Researcher: How does a small helical protein grip a surface where exposed aromatic rings sit beside an acidic loop and the backbone of several strands? The rings offer nonpolar contact, but any polar group that gets covered needs a partner to replace water. This site belongs to a peptidase inhibitor family I36 protein from Pseudonocardiaceae, and the design is a 73-residue minibinder.

Target: MRKNVMRALTAAGTAIAAIGLSMTPADAATGWDRCPNTYFCLFSGANGQGTIAYFHVGSPNLAGQGIDNAATSFWNRTVDNAFSLCDGYNGLEPHLTSVFFGAKGNLDPSVDNRASSVVQGPFNCHY

Starting binder: QKEAKRNLKEAWKKYLAIPPEKRRRARRAVRAVQEEFLGTGDEAGKAKKLKEVVEEELAKVKAGEEDDDDEDQ

This is the structural model for those sequences.
């Protein structure tokens, strides 16, 4: 009896499946709270909406997270990190913006939907 | 936004110069600035304020001030 309930609730989310299970993707797609504590998060929609990608240190290719040229909002939940959003892959210039710990919001229209990589540090995109 | 980028880079350099165990006040100051400017669209002002508060906190650490607002955490 109890085992069947656990199996039904564990598809991508266990007892919290009502909030994070693959069976409830709409709620997961609509919230900032999908960003895990201590992570830097990017979202493909405004205000924490859309596809989420999250990192401890960055990503050389945001296509690997399904968010290349699509990042629109961010939340940096790290304690002491800042990140560079870079237009090129592998941290390649131009530098789009820097996001310090605690920062949460929407990317400026001039850099929206452009990021292809994320590098740790507020100014570490390279030539 | 060249000036804003310079201010962010300077703020970060100075923030990292604070020993990690002495950053509690500086972290609170940085977070307060980001909350103050949330939704304002004033990125240049935010960057300038971040630099200012981090410079102030670094100077306090160098002067030997305690990281003394623990109960405010």
């Amino acid at each position: 009896m109890r085992k069947n309930v656990m199996r039904a609730l564990t598809a991508a989310g266990t007892a919290i499946a009502a909030i994070g299970l693959s069976m409830t993707p709409a709620d997961a797609a609509t919230g900032w709270d999908r960003c895990p504590n201590t992570y830097f998060c990017l979202f493909s929609g405004a205000n924490g909406q859309g596809t989420i990608a999250y990192f401890h240190v960055g990503s050389p290719n945001l296509a690997g997270q399904g968010i290349d040229n699509a990042a629109t909002s961010f939340w940096n939940r790290t304690v002491d990190n800042a990140f560079s959003l870079c237009d090129g892959y592998n941290g390649l210039e131009p530098h789009l913006t820097s996001v310090f710990f605690g920062a949460k919001g929407n990317l400026d229209p001039s850099v929206d939907n452009r990021a292809s990589s994320v590098v740790q540090g507020p100014f570490n995109c390279h030539y | 936004q060249k000036e804003a980028k310079r201010n962010l880079k300077e703020a970060w350099k100075k923030y990292l110069a604070i020993p990690p165990e002495k950053r509690r006040r500086a972290r609170r100051a940085v977070r307060a600035v980001q909350e103050e400017f949330l939704g304002t669209g004033d990125e240049a002002g935010k960057a300038k304020k971040l630099k200012e508060v981090v410079e102030e906190e670094l100077a306090k650490v160098k002067a030997g001030e305690e990281d003394d607002d623990d109960e405010d955490q």

Modeller: The structures and binding effects are all computed, not measured, and may be mistaken. The binder's first two helices meet the target around D80, F100, F101 and F123. Each mutant is compared with the reference, meaning the best design so far.

Researcher: What is the predicted outcome of R to E at position 23?

Modeller: A large reduction in binding. R23, on the binder's second helix, forms a salt bridge with target D80, and the mutant has no reliable bound arrangement. Glutamate probably turns that attraction into repulsion. The starting design remains the reference.

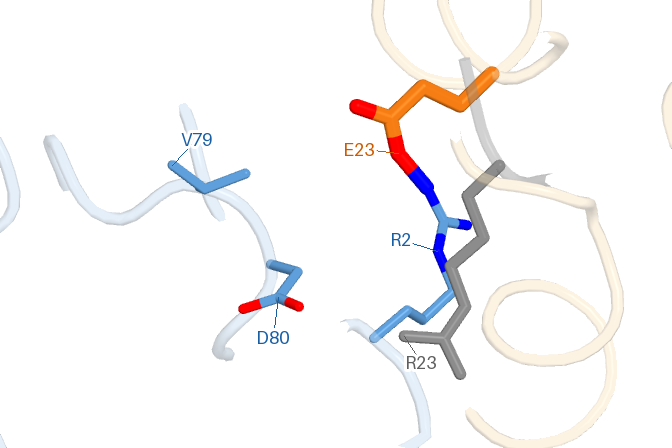
R to E at position 23 near target V79 and D80, with the old side chain gray, the new one orange and target residues blue. The close-ups each come from a single predicted structure, whose polar contacts are dashed; the text counts only contacts that most of the models share.

Researcher: Would V to Y at position 30 make binding worse or better?

Modeller: Neither, as predicted. On the second helix, valine rests against target F101. Tyrosine reaches F100 as well, but binder Q34 loses its packing against target A103. The gain and loss may cancel, and the change is not kept.

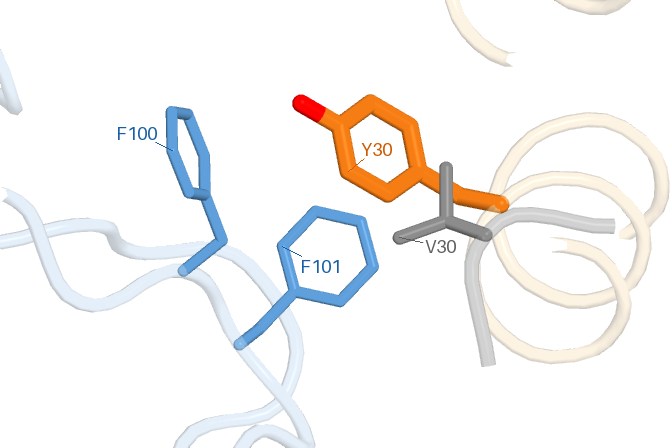
V to Y at position 30, with target F100 and F101.

Researcher: What do W to V at position 12 and Q to G at position 34 do to affinity?

Modeller: They sharply reduce predicted affinity. On the first helix, W12 spreads across target N81, A82, F100, F101 and P122. On the second, Q34 hydrogen-bonds to the target backbone at F101 and A103. The mutant cannot be placed with confidence. Valine offers much less surface, and glycine has no side chain and tends to loosen helices, so either could be responsible.

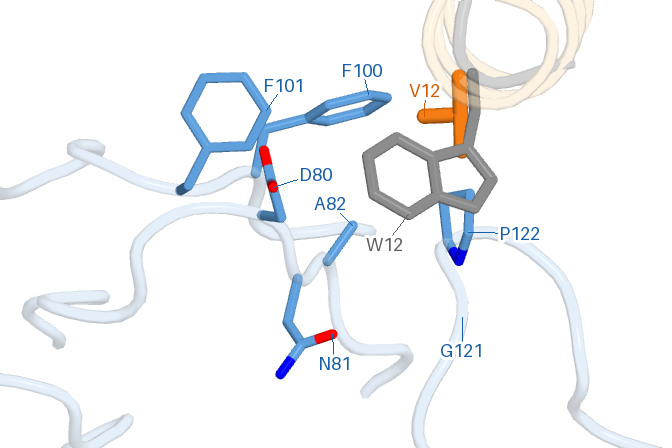
W to V at position 12, overlaid on the reference pose, with target N81, A82, F100, F101 and P122.

Researcher: Does R to K at position 27 hurt binding?

Modeller: No, predicted binding is essentially unchanged. This second-helix residue keeps its salt bridge to target D80, while its packing moves from V79 to F101. Either positive side chain seems to serve, and the reference keeps arginine.

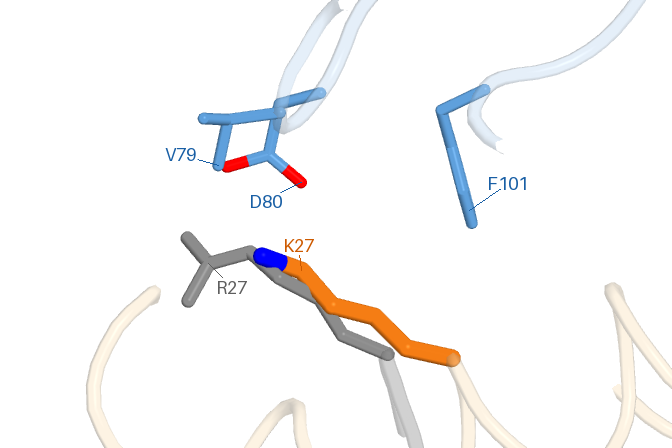
R to K at position 27, with target V79, D80 and F101.

Researcher: Do K to D at position 5 and Q to L at position 34 strengthen binding?

Modeller: No, modelled binding gets weaker. K5, on the first helix, lies against target H95 and F123, whereas the shorter aspartate only grazes F123. Leucine touches target G102 and A103 but cannot make glutamine's hydrogen bonds. Both losses could matter.

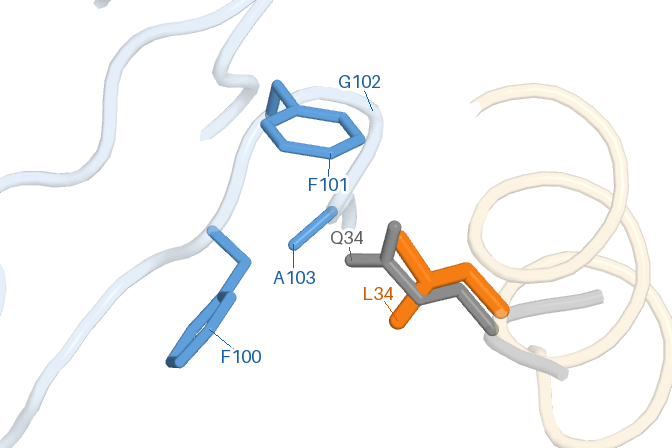
Q to L at position 34, with target F101, G102 and A103.

Researcher: Should Y to F at position 15 with Q to F at position 34 be avoided?

Modeller: Not necessarily; the pair is predicted to be neutral. On the first helix, F15 still lies against target D80 and F101 but lacks the hydroxyl that bonds to D80. Binder F34 gives up the backbone bonds and contacts target F100 and A103, while binder R31 gains a hydrogen bond to the backbone of target T78. The new contacts may offset the lost bonds. Neither change is kept.

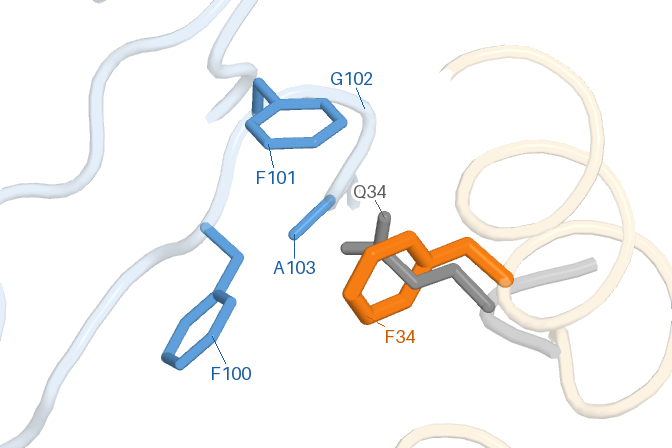
Q to F at position 34, with target F100, F101 and A103.

Researcher: What is the outcome of L to Y at position 8 with Q to N at position 34?

Modeller: A large drop in predicted binding, with no dependable bound structure. In the reference, L8 on the first helix sits against target F100. Tyrosine might crowd that spot, and asparagine might be too short to reach the target backbone, but their effects cannot be separated.

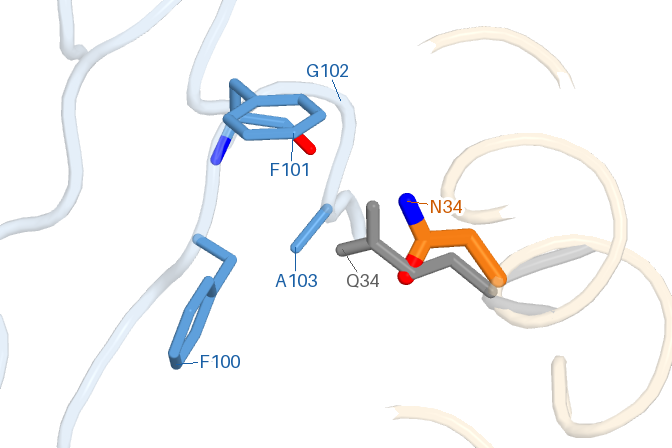
Q to N at position 34, overlaid on the reference pose, with target F100 through A103.

Researcher: Would Y to H at position 15 with Q to I at position 34 make a worse binder or a better one?

Modeller: Worse, by prediction. Histidine keeps the hydrogen bond to target D80 and the contact with F101, though it no longer packs against D80. Isoleucine meets target G102 and A103 without bonding to the backbone. As with leucine, that may be a poor exchange, although the smaller ring at 15 could contribute.

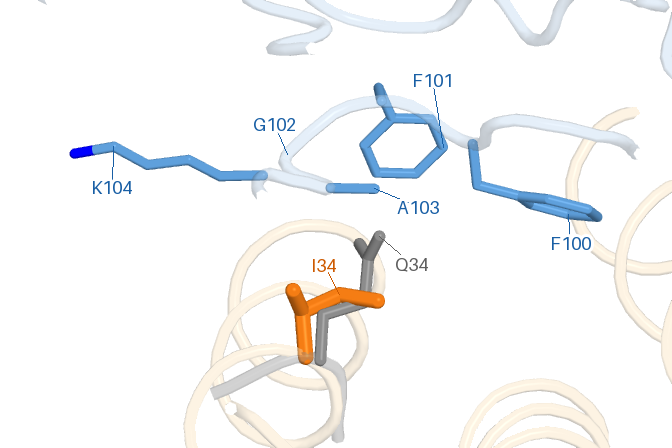
Q to I at position 34, with target F101, G102 and A103.

Researcher: What does V to I at position 30, together with Q to I at position 34, do to affinity?

Modeller: It lowers computed affinity. Binder I30 touches target F101 just as valine does, I34 again lacks the backbone bonds, and R27 loses its salt bridge to target D80. Both mutants with I34 fare worse, which casts suspicion on it without isolating it.

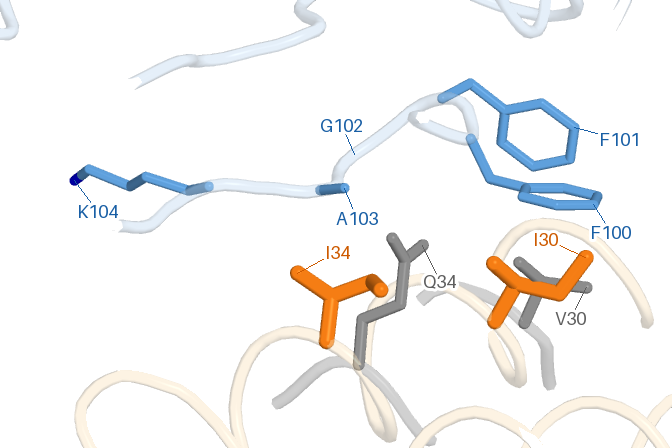
V to I at position 30 and Q to I at position 34, with target F100 through K104.

Researcher: Do V to L at position 30 and L to Q at position 38 hurt binding?

Modeller: Yes, they are predicted to hurt it. Binder L30 keeps the contact with target F101. In a binder loop, L38 hardly reaches target K104, whereas glutamine lies against G105 and hydrogen-bonds to the N106 backbone. Binder R31 gains contact with target G102, but binder K9 leaves target F123. These contacts do not clearly explain the decline.

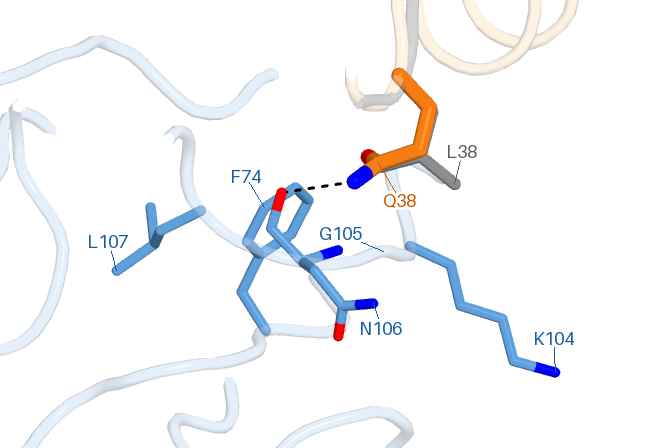
L to Q at position 38, with the old binder overlaid on the new pose, near target K104, G105 and N106.

Researcher: Do K to Q at position 5 and Q to R at position 34 strengthen binding?

Modeller: No, expected binding gets far weaker, and the binder's placement becomes uncertain. Losing lysine may disturb the contacts with target H95 and F123, while a long, charged arginine may fit poorly where glutamine meets the target backbone. The reference is still the starting design.

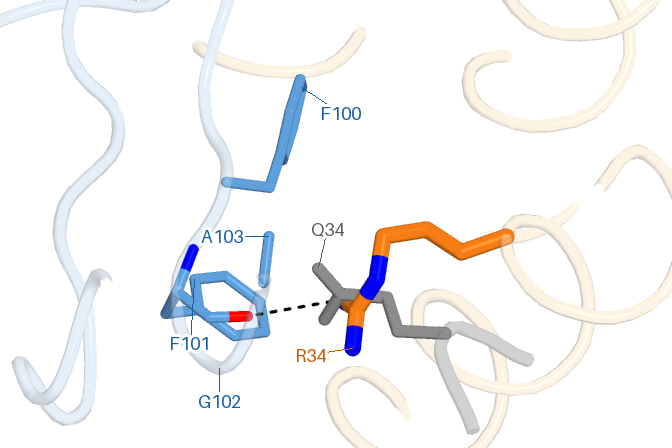
Q to R at position 34, with target F100 through A103.

Researcher: Should Y to H at position 15 with R to F at position 23 be avoided?

Modeller: Yes, predicted binding drops steeply, and no convincing complex emerges. Both original residues engage target D80. Histidine can keep its hydrogen bond, as it does in an earlier mutant, but phenylalanine cannot form a salt bridge. That fits a need for positive charge at 23, without clearing histidine.

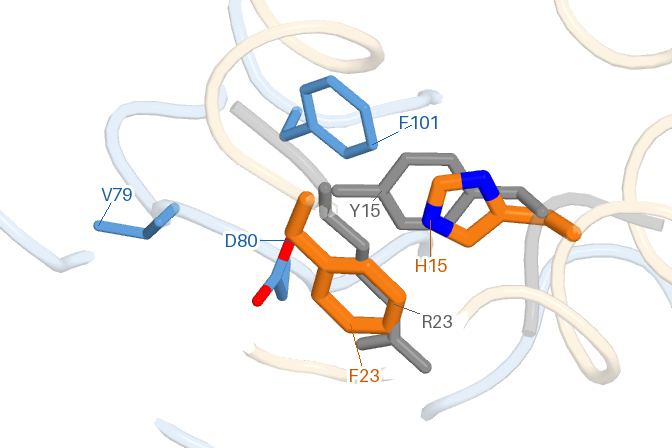
Y to H at position 15 and R to F at position 23, overlaid on the reference pose, with target V79, D80 and F101.

Researcher: What is the binding outcome of R to Q at position 27?

Modeller: A predicted improvement, and this mutant becomes the reference. Glutamine gives up the salt bridge to target D80 and the contact with V79, settling against F101. Binder R31 gains a hydrogen bond to the backbone of target T78, and binder Q34 gains contact with target G102. With binder R23 still paired to D80, the bridge from 27 seems expendable when other contacts replace it.

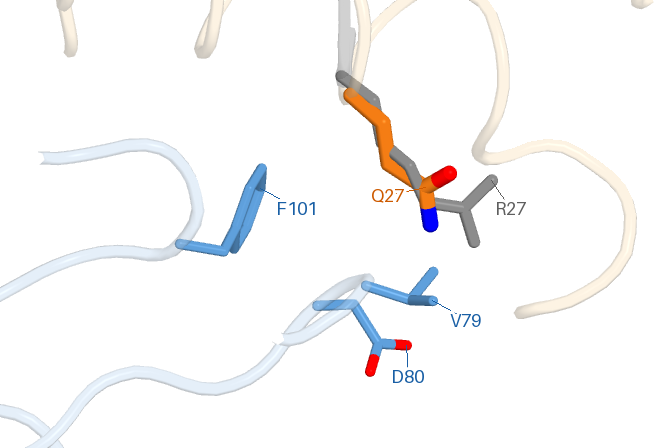
R to Q at position 27, with target V79, D80 and F101.

Researcher: Would W to V at position 12 with Y to W at position 15 make binding worse or better?

Modeller: Far worse in the prediction, with no trustworthy bound arrangement. In the reference, W12 covers the target patch around F100 and P122, and Y15 lies against target D80 and F101. A larger ring at 15 apparently cannot replace the one at 12. Both mutants with V12 do very poorly, though each carries another change.

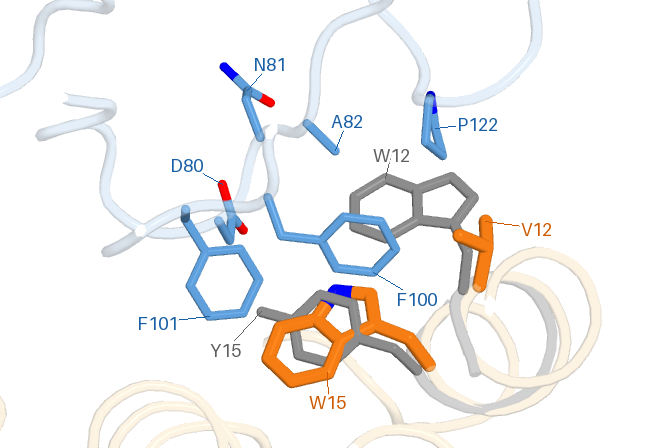
W to V at position 12 and Y to W at position 15, overlaid on the reference pose, with target D80, F100, F101 and P122.

Researcher: What do K to R at position 5 and W to H at position 12 do to affinity?

Modeller: They raise predicted affinity, and both join Q27 in the reference. Arginine touches target F123, as lysine does. Histidine covers less than tryptophan, but retains target F100 and P122 and adds a hydrogen bond to the D80 backbone. A compact polar ring may suit this border between polar and nonpolar surface, though neither change is isolated.

Elsewhere, binder Q1 reaches target F123, binder V30 reaches target F100, and binder Q34 bonds to the F100 backbone. The recently gained contacts with target T78 and G102 disappear.

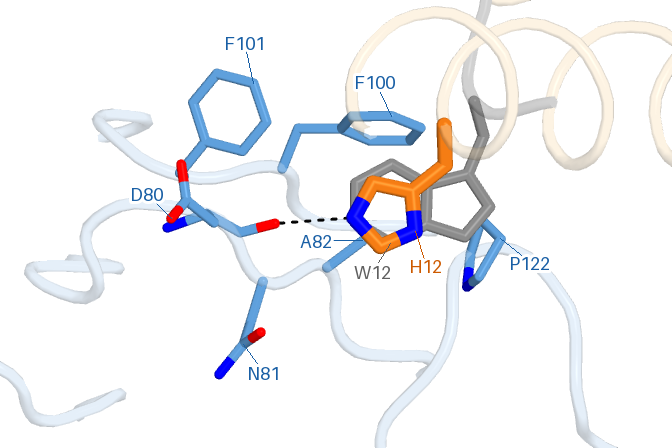
W to H at position 12, with target D80, F100, F101 and P122.

Researcher: Do R to E at position 5 and R to K at position 23 hurt binding?

Modeller: Yes, modelled binding suffers, so neither is kept. Yet glutamate still touches target F123, and lysine still bridges to target D80. Binder L8 and L16 even gain contacts with target P122 and D80, respectively. The contacts leave this loss unexplained, although the earlier mutant with an acid at 5 also fares worse.

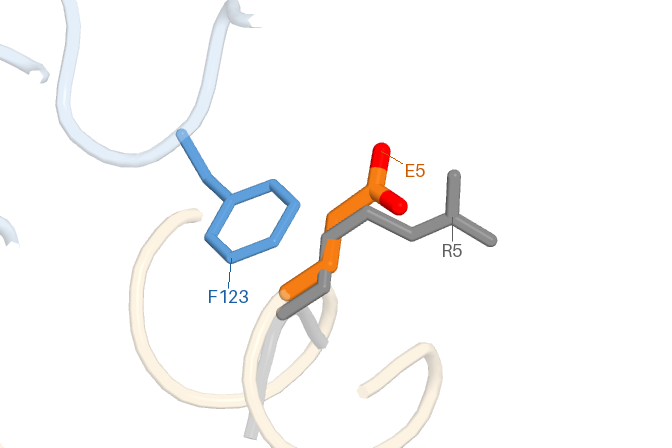
R to E at position 5, with target F123.

Researcher: Do L to A at position 8 and Q to R at position 27 strengthen binding?

Modeller: Yes, they strengthen predicted binding, and both are kept. Leucine contacts target F100 and F123, whereas alanine sits against P122 and F123. Arginine keeps the contact with target F101 and recovers V79 and the D80 salt bridge. Binder A11 now meets target F100, while binder K9 and E43 hydrogen-bond to target N124 and the S98 backbone, respectively.

Alanine may let the first helix settle closer, but it cannot take sole credit. Since replacing R27 helps in the starting design, the preferred residue there may depend on its surroundings.

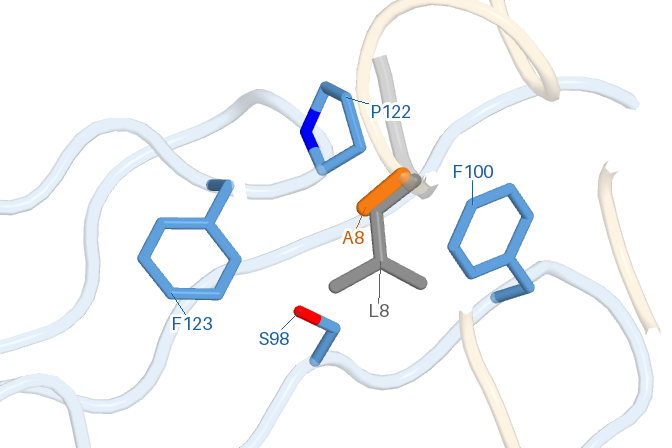
L to A at position 8, with target S98, F100, P122 and F123.

Researcher: Which design is best overall?

Modeller: This latest reference, which is predicted to bind far better than the start. It carries K to R at position 5, L to A at position 8 and W to H at position 12, with position 27 back at arginine.

Final binder: QKEARRNAKEAHKKYLAIPPEKRRRARRAVRAVQEEFLGTGDEAGKAKKLKEVVEEELAKVKAGEEDDDDEDQ

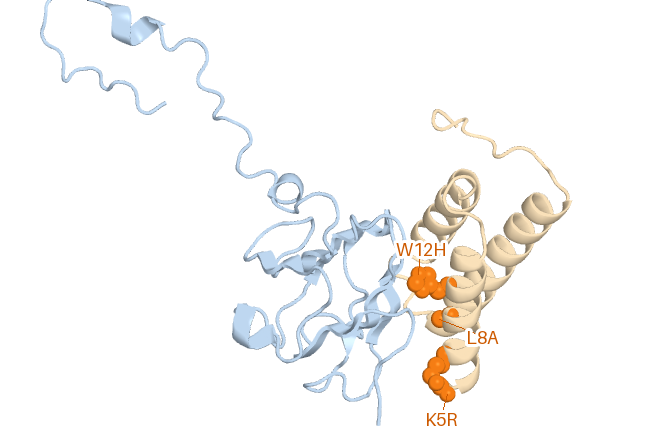
The final complex, with the target pale blue, the binder pale orange and side chains that differ from the start as orange spheres.

Researcher: What does this target want from a binder?

Modeller: The predictions favor polar partners around target D80 and close cover over the target's exposed rings. D80 is served by a positive side chain at binder position 23, arginine in the best design, along with H12, Y15 and R27. Position 27 is flexible, also accepting lysine or glutamine.

Over target P122 and F123, the favored combination is arginine at 5, a small residue at 8 and a polar ring at 12. Binder A11, Y15, V30 and L50 help cover target F100 and F101. Glutamine at 34 bonds to the backbone of that strand, and the binder's third helix adds hydrogen bonds from E43 and K46 to target T97 and S98.

The predictions argue against losing the positive charge at 23. More tentatively, because the changes come in pairs, they disfavor valine at 12, tyrosine at 8, acids at 5 and most replacements tried at 34, where only phenylalanine appears in a neutral mutant. Added bulk at 30 brings no predicted gain, so the favored side chains appear to be those that fit and leave their neighbours' contacts within reach.